# Substitutions in a nanobody against a response regulatory domain-containing protein

The target was a response regulatory domain-containing protein: MKSVLLIEDDKLISSLVRFRLNKEGYHVTTVEDGIQGLDAIENGHHDLIITDVMIPYKNGIEIINHSKKINPKIPVIVLSSLGEEEATVIKAFEMGASDFIPKPFNPNELSVRVNRLLRH

The starting nanobody, numbered sequentially along its chain, was: EVQLVESGGGLVQPGRSLTLSCAASGSISSVNLAGWYRQAPGKQRELVAAILDDSTDYADSVKGRFTISRDNAKNSIYLQMNSLRPEDTALYYCARYGFGLSPKLYWGQGTQVTVSS

Structure prediction before any mutation:
Amino acid sequence: MKSVLLIEDDKLISSLVRFRLNKEGYHVTTVEDGIQGLDAIENGHHDLIITDVMIPYKNGIEIINHSKKINPKIPVIVLSSLGEEEATVIKAFEMGASDFIPKPFNPNELSVRVNRLLRH
Amino acid sequence: EVQLVESGGGLVQPGRSLTLSCAASGSISSVNLAGWYRQAPGKQRELVAAILDDSTDYADSVKGRFTISRDNAKNSIYLQMNSLRPEDTALYYCARYGFGLSPKLYWGQGTQVTVSS
């Protein structure tokens, strides 16, 4: 069973992701801030990371950087709100983000992108 | 356009029950995600319960006391609140997530629940 780490402080978005991916057979671990996110990356095993760009204490760019240092092959999907700076999104891809999904998002689109990254 | 209207709030004594309703007007294509938030005076808004299809999630503070449900025929979601406590006093908001070509989060205006002896 594939494991997904979700780093997201919006509980409804966390519930959405967890509900959808659990139905598809993924295990989802959720944390609510960047410090918890970094701890989970260091002390757990995950096959994919989904992180908001704007999370408390450490931003999504720091999450990408740290996760790639530990496991350069780990796929990272970035969630971003409308109105987020284009430069921040570009930097996320430069740091090795695998995909980007603007919020609000269609759970079908999330599912397709997760499945693609984990099945190939 | 979708509008959400909450109802069922009021003043109740501790230990009593209330049922909140949230009816959607208009068409929400492919929407199965909904939730209830609450905001107490001086506090940040918190998610109380969420529902997607048959899956539900609850804040720890309400587990075992609150139940979220939905009636798709009436385009409505409900929050059954049992064993109410003074700490449950808040403005309760319905939220629904529309998944059409332009995904959107819809909010109601809120319904007040006050638990006081």

Nothing here was measured; all structures and outcomes were computed predictions.

## Candidate 1: Thr52, Pro53, Leu103, Lys105

The nanobody received threonine in place of Leu52, proline in place of Asp53, leucine in place of Pro103 and lysine in place of Leu105. In CDR2, Leu52 had rested on target Phe19, and Asp53 had formed a salt bridge with target Lys23. In CDR3, Pro103 had lain against the target's Pro104–Asn106 loop, while Leu105 grazed target Leu12.

Computed binding fell sharply. No reliable pose emerged, so the loss could not be traced to any one contact.

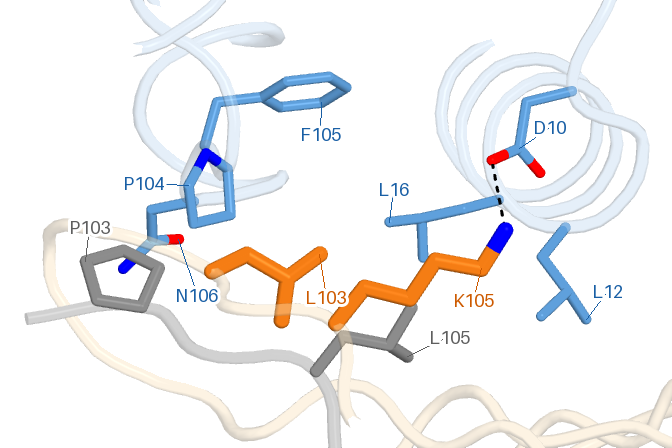
Leucine in place of Pro103 and lysine in place of Leu105 (old side chains gray, new orange), with target Leu12 and Pro104–Asn106 (blue). Each close-up shows one of several predicted models, with close polar atoms joined by dashes; only those that persist from model to model count as bonds in the text.

## Candidate 2: Phe52, Asn53

Phenylalanine in place of Leu52 and asparagine in place of Asp53 changed the partners of target Phe19 and Lys23, respectively.

The pair was predicted to weaken binding, and the nanobody's placement was uncertain. A rigid ring may have fitted poorly, or the missing charge may have mattered.

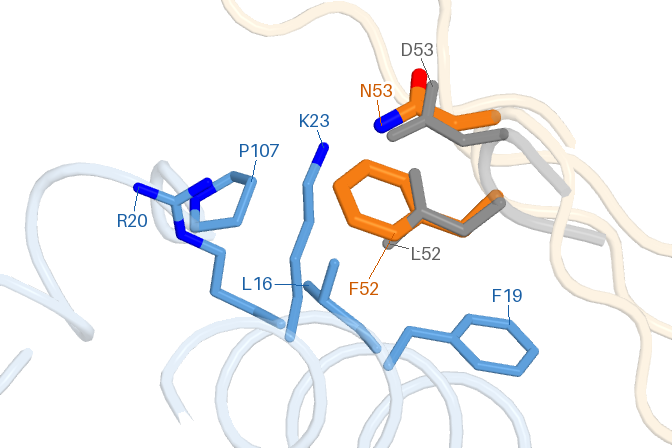
Phenylalanine in place of Leu52 and asparagine in place of Asp53, with target Phe19 and Lys23.

## Candidate 3: Gly56, Phe103

Glycine went in place of Thr56, which had brushed target Phe19, and phenylalanine in place of Pro103, which had met the target's Pro104–Asn106 loop.

A large predicted loss followed, with no trustworthy pose. Adding glycine and removing proline both free the backbone, which may have loosened the binding loops.

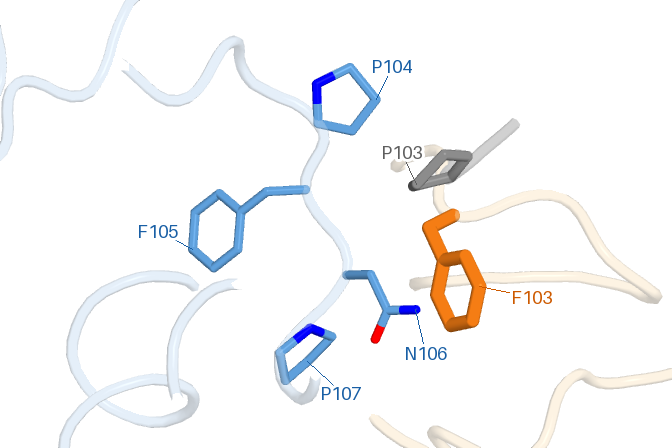
Phenylalanine in place of Pro103, with target Pro104, Phe105 and Asn106.

## Candidate 4: Ile33, Met52

This candidate carried isoleucine in place of Leu33 and methionine in place of Leu52. Leu33, in CDR1, had touched target Leu12, Leu16 and Phe19; Leu52 had touched Phe19 alone.

Computed binding went up, and this became the incumbent. Ile33 kept the old contacts and added target Ser15, while Met52 reached target Leu16 as well as Phe19. Together, the reshaped hydrophobic side chains probably fitted this largely nonpolar helix face more closely.

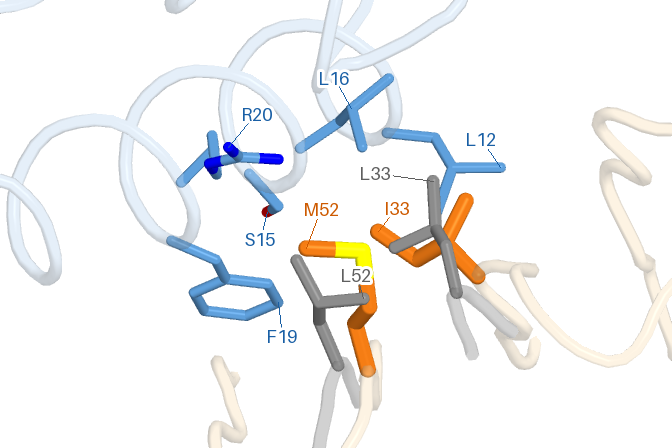
Isoleucine in place of Leu33 and methionine in place of Leu52, with target Leu12, Ser15, Leu16 and Phe19.

## Candidate 5: Met55, Tyr99

Methionine stood in place of Ser55, a neighbor of target Phe19, and tyrosine in place of Phe99, which had leaned on target Leu16 and Pro107.

The combination was predicted to be neutral and was not kept. Met55 still met Phe19, while Tyr99 lay against target Asn106 and Pro107, perhaps trading one contact for another of similar worth.

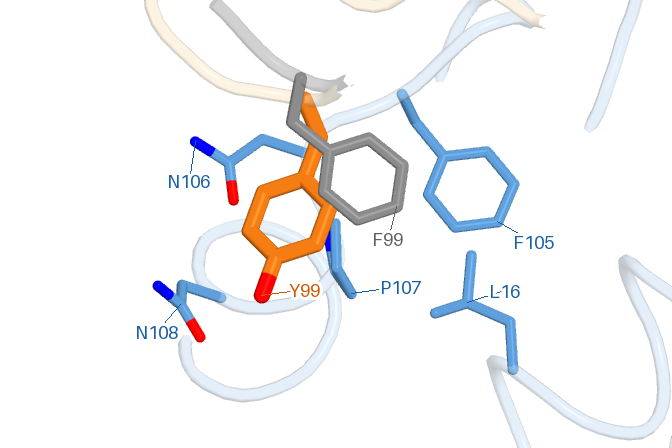
Tyrosine in place of Phe99, with target Leu16, Asn106 and Pro107.

## Candidate 6: Tyr34, Val52, Glu56, Met105

The substitutions were tyrosine in place of Ala34, valine in place of Met52, glutamate in place of Thr56 and methionine in place of Leu105. Met52 had covered target Leu16 and Phe19; the others had only skimmed target Leu12 or Phe19.

Computed binding dropped steeply, leaving no dependable pose. Valine may have lacked methionine's reach, or tyrosine may have crowded a site suited to small residues.

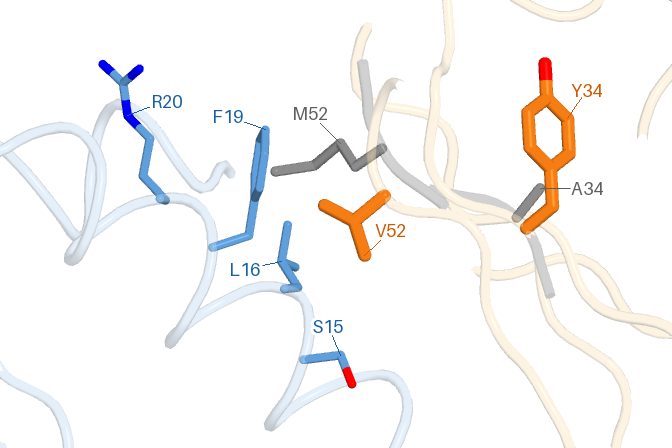
Valine in place of Met52 and tyrosine in place of Ala34, with target Leu16 and Phe19.

## Candidate 7: Asn33, Val99

Asparagine was put in place of Ile33, which had spanned target Leu12, Ser15, Leu16 and Phe19, and valine in place of Phe99, the partner of target Leu16 and Pro107.

This was predicted to be strongly deleterious. The pose was unresolved, but a polar amide and a shortened side chain would plausibly cover Leu16 less well.

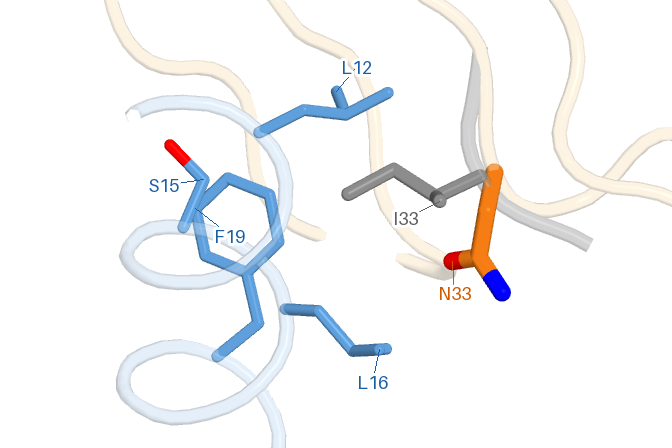
Asparagine in place of Ile33, laid onto the incumbent's pose, with target Leu12, Leu16 and Phe19.

## Candidate 8: Met33, Asp50

Next came methionine in place of Ile33 and aspartate in place of Ala50. Ile33 had pressed on the target helix, whose Leu12, Ser15 and Phe19 lay just within reach of Ala50.

The pair was predicted to weaken binding greatly, and no clear pose formed. Burying a charge beside hydrophobic residues is costly and may explain this, although methionine could also have contributed.

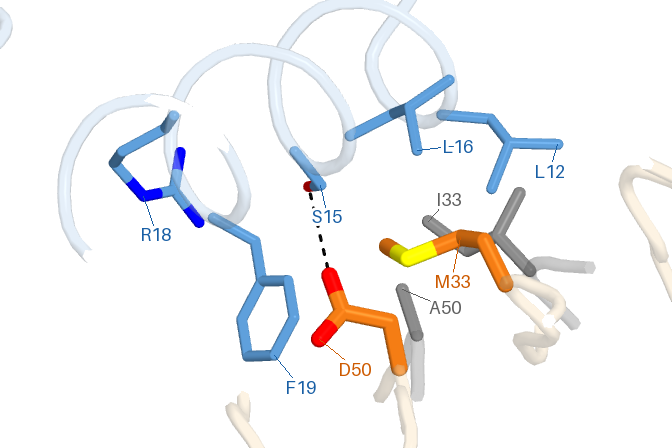
Methionine in place of Ile33 and aspartate in place of Ala50, with target Leu12, Ser15 and Phe19.

## Candidate 9: Ala55, Pro102

Alanine went in place of Ser55, beside target Phe19, and proline in place of Ser102, which had no lasting target contact.

Computed binding hardly moved, and the incumbent stayed. Ala55 still touched Phe19, suggesting that the serine hydroxyl was dispensable, and Pro102 found no steady partner.

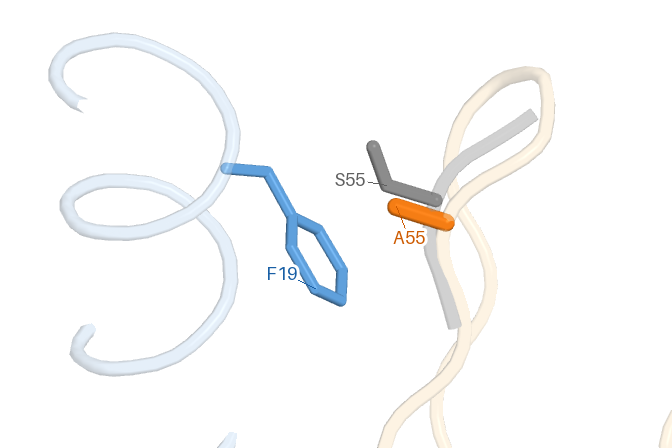
Alanine in place of Ser55, with target Phe19.

## Candidate 10: Ser32, Ser34, Arg55, Pro102

This candidate combined serine in place of Asn32, serine in place of Ala34, arginine in place of Ser55 and proline in place of Ser102. Ser55 had contacted target Phe19 and Ala34 had grazed target Leu12; the others had no stable contact.

The result was a predicted gain, and all four were carried forward. Arg55 lay on Phe19 and the other contacts were likewise unchanged, so they did not explain it. Arginine's long side chain may have covered the ring better, but its contribution was not isolated.

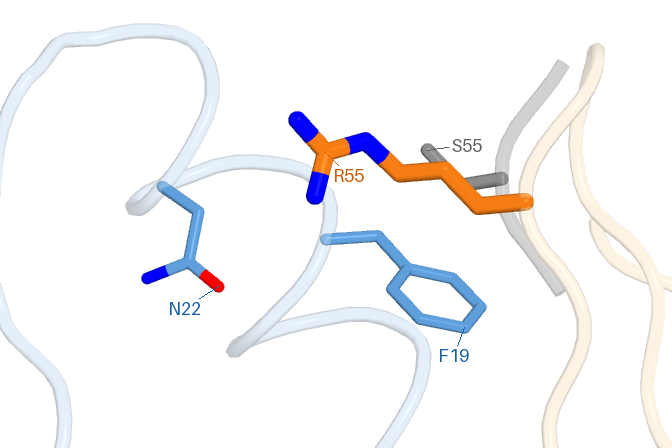
Arginine in place of Ser55, with target Phe19 and Asn22.

## Candidate 11: Ser31, Arg101

Serine in place of Val31 and arginine in place of Leu101 altered two positions without persistent target contacts.

Predicted binding was essentially unchanged, so neither was kept. Neither new residue engaged the target, yet contacts shifted elsewhere. Nanobody Phe99 gained packing on target Leu16 and exchanged packing on target Asn106 for a backbone hydrogen bond to it. Nanobody Asp53 lost its salt bridge to target Lys23, and Tyr97 its packing on target Phe105. These shifts may have balanced out.

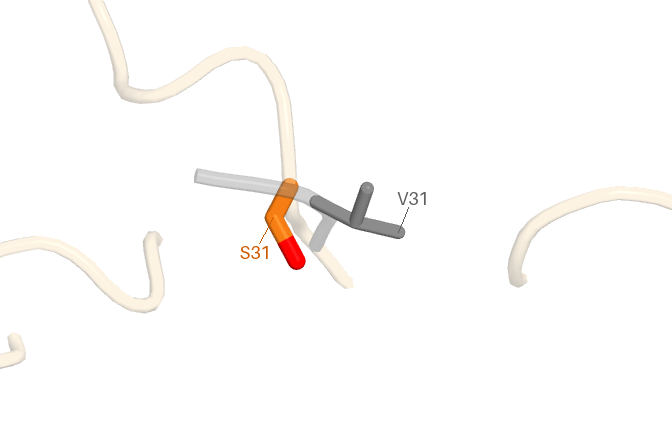
Serine in place of Val31, with no target residue close enough to draw.

## Candidate 12: Leu33, Ile52

Leucine returned in place of Ile33, alongside isoleucine in place of Met52. Both old residues had touched target Leu16 and Phe19, and Ile33 also target Leu12 and Ser15.

Computed binding went far down, with no credible pose. Both replacements were hydrophobic, which suggested that branching and reach mattered beyond hydrophobicity alone.

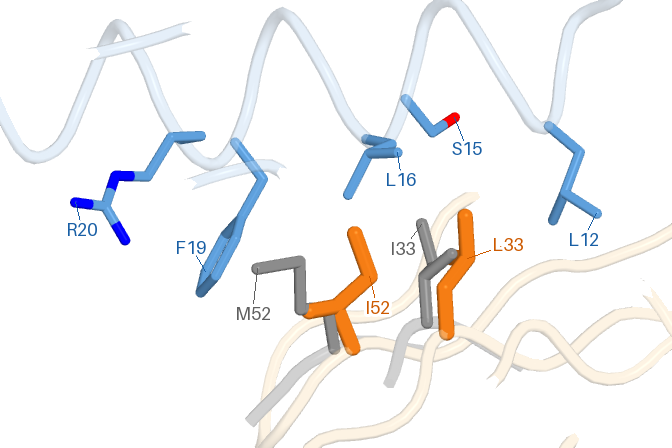
Leucine in place of Ile33 and isoleucine in place of Met52, with target Leu12, Leu16 and Phe19.

## Candidate 13: Tyr33, Phe57

Tyrosine was tried in place of Ile33, on the target helix, with phenylalanine in place of Asp57. Asp57 had hydrogen-bonded to target Ser15, formed a salt bridge with target Arg18 and touched target Phe19.

The predicted loss was severe, and the pose was indeterminate. Phenylalanine can make neither of those polar interactions, and tyrosine may have been too bulky.

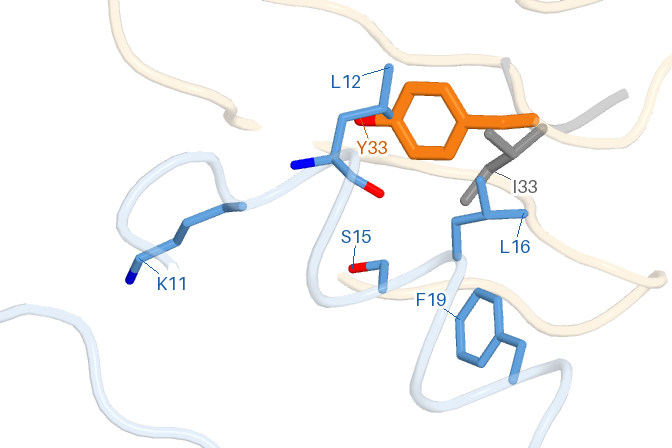
Tyrosine in place of Ile33, laid onto the incumbent's pose, with target Leu12, Ser15, Leu16 and Phe19.

## Candidate 14: Ser31, Asp98

Serine in place of Val31 was now paired with aspartate in place of Gly98. Neither old residue had consistently touched the target.

The pair was predicted to be beneficial and entered the incumbent. Neither new residue made steady contact, and the shifts at nanobody Asp53, Tyr97 and Phe99 repeated those of candidate 11, so contacts did not explain the gain. Asp98 may have restrained CDR3, though it was never tried alone.

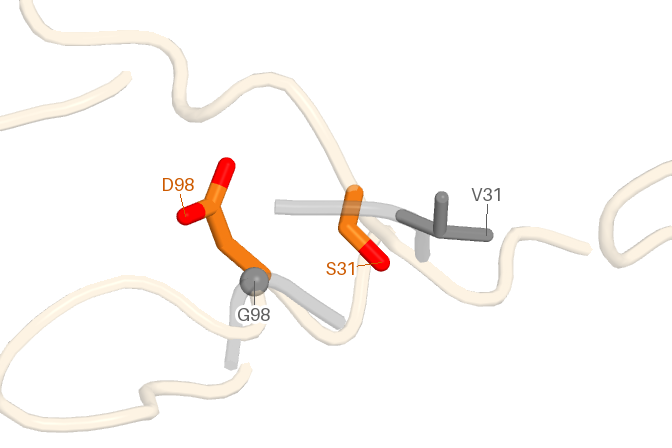
Serine in place of Val31 and aspartate in place of Gly98, with no target residue close enough to draw.

## Candidate 15: Leu33, Ala34, Ile52, Ser55

The nanobody took leucine in place of Ile33, alanine in place of Ser34, isoleucine in place of Met52 and serine in place of Arg55. Ile33 and Met52 had shared target Leu16 and Phe19, Ser34 had brushed target Leu12, and Arg55 by now reached target Lys23 as well as Phe19.

Computed binding fell heavily. Leu33 lost target Ser15 and Phe19, Ile52 lost Leu16, Ser55 lost Lys23, and Ala34 had no steady contact. Thinner coverage of the helix was the likely cause.

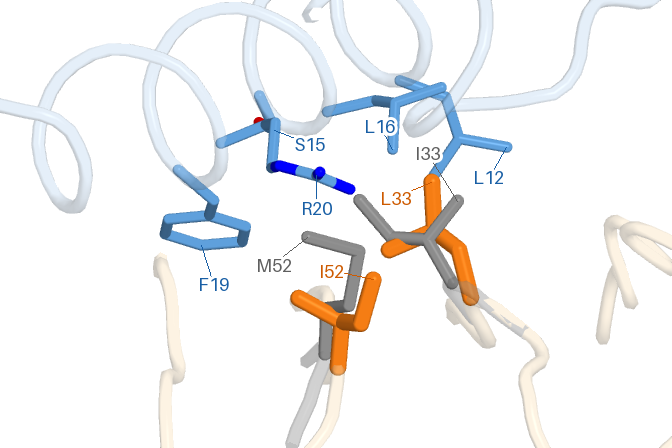
Leucine in place of Ile33 and isoleucine in place of Met52, with target Ser15, Leu16 and Phe19.

## Candidate 16: Leu33, Tyr52

Leucine in place of Ile33 and tyrosine in place of Met52 again changed two partners of target Leu16 and Phe19.

A large predicted loss resulted. Tyr52 kept both contacts, but Leu33 held only target Leu12 and Leu16. Target Lys23 left nanobody Arg55 and regained its salt bridge with Asp53, while nanobody Tyr97 and Pro103 regained packing on target Phe105 and Asn106, respectively. These additions apparently could not offset a poorer fit on the helix.

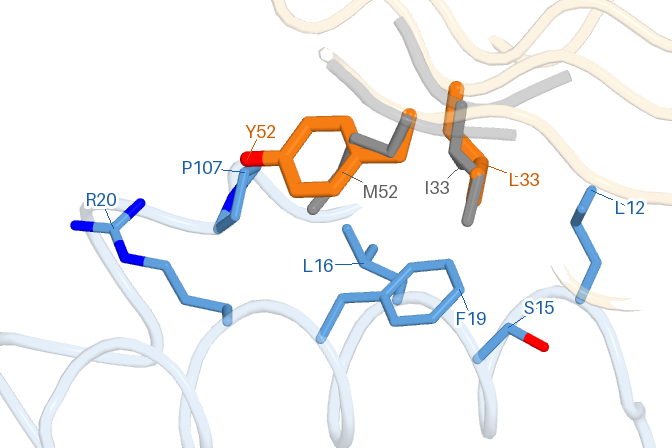
Leucine in place of Ile33 and tyrosine in place of Met52, with target Leu12, Leu16 and Phe19.

## Candidate 17: Leu33, Val103

Leucine went in place of Ile33, on the target helix, and valine in place of Pro103, which had rested on target Pro104 and Phe105.

This was predicted to weaken binding. Val103 kept proline's partners, but Leu33 lost target Ser15. Nanobody Tyr37 lost a hydrogen bond to target Asp10, while Ala50 gained contact with target Phe19 and Phe99 with target Asn106. Altered helix packing or a looser CDR3 could have been responsible.

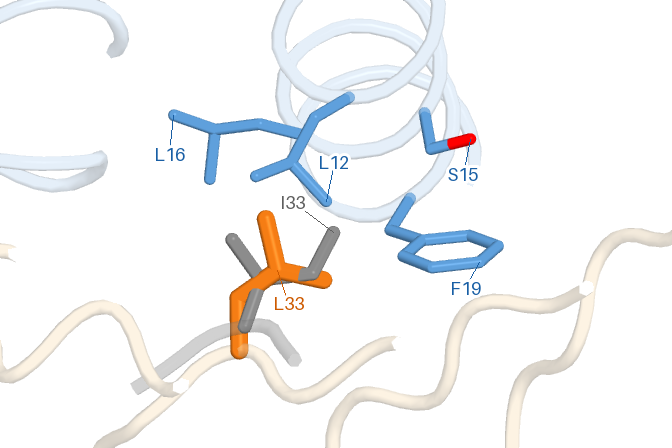
Leucine in place of Ile33, with target Leu12, Ser15, Leu16 and Phe19.

## The resulting design

Candidate 14 was the best overall, with far stronger predicted binding than the start and a moderately confident interface. It carried Ser31, Ser32, Ile33, Ser34, Met52, Arg55, Asp98 and Pro102.

Its sequence was: EVQLVESGGGLVQPGRSLTLSCAASGSISSSSISGWYRQAPGKQRELVAAIMDDRTDYADSVKGRFTISRDNAKNSIYLQMNSLRPEDTALYYCARYDFGLPPKLYWGQGTQVTVSS

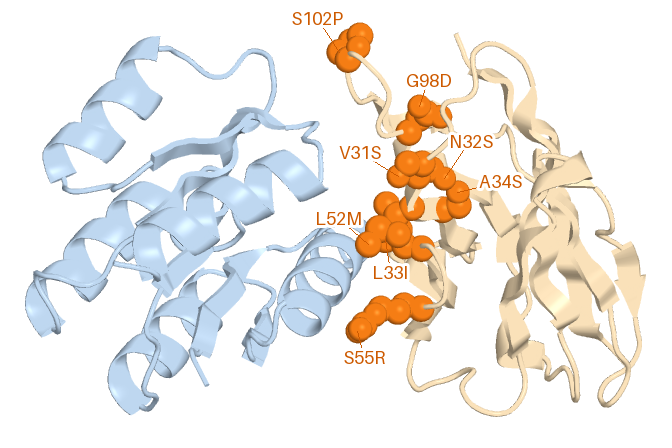
The final complex, with the target pale blue, the nanobody pale orange and side chains differing from the start as orange spheres.

## What the predictions favored

The predictions favored closely fitted hydrophobic side chains over target Leu12, Leu16 and Phe19, with isoleucine at nanobody position 33 and flexible methionine at 52 the best pairing tried. Position 55 tolerated several side chains, with arginine reaching target Phe19 and Lys23.

Around this core, nanobody Asp57 supplied a carboxylate for target Ser15 and Arg18. Framework Tyr37 and Leu47, never varied, covered target Leu12. In CDR3, aromatic Tyr97 and Phe99 bridged the helix and the target's Pro104–Pro107 loop, with Pro103 against that loop. The salt bridge from nanobody Asp53 appeared dispensable.

The predictions disfavored candidates with polar or aromatic residues at 33, beta-branched or aromatic residues at 52, bulk at 34, charge at 50, or replacements for Asp57 or Pro103. Because substitutions always came in groups, each of these preferences remained an inference.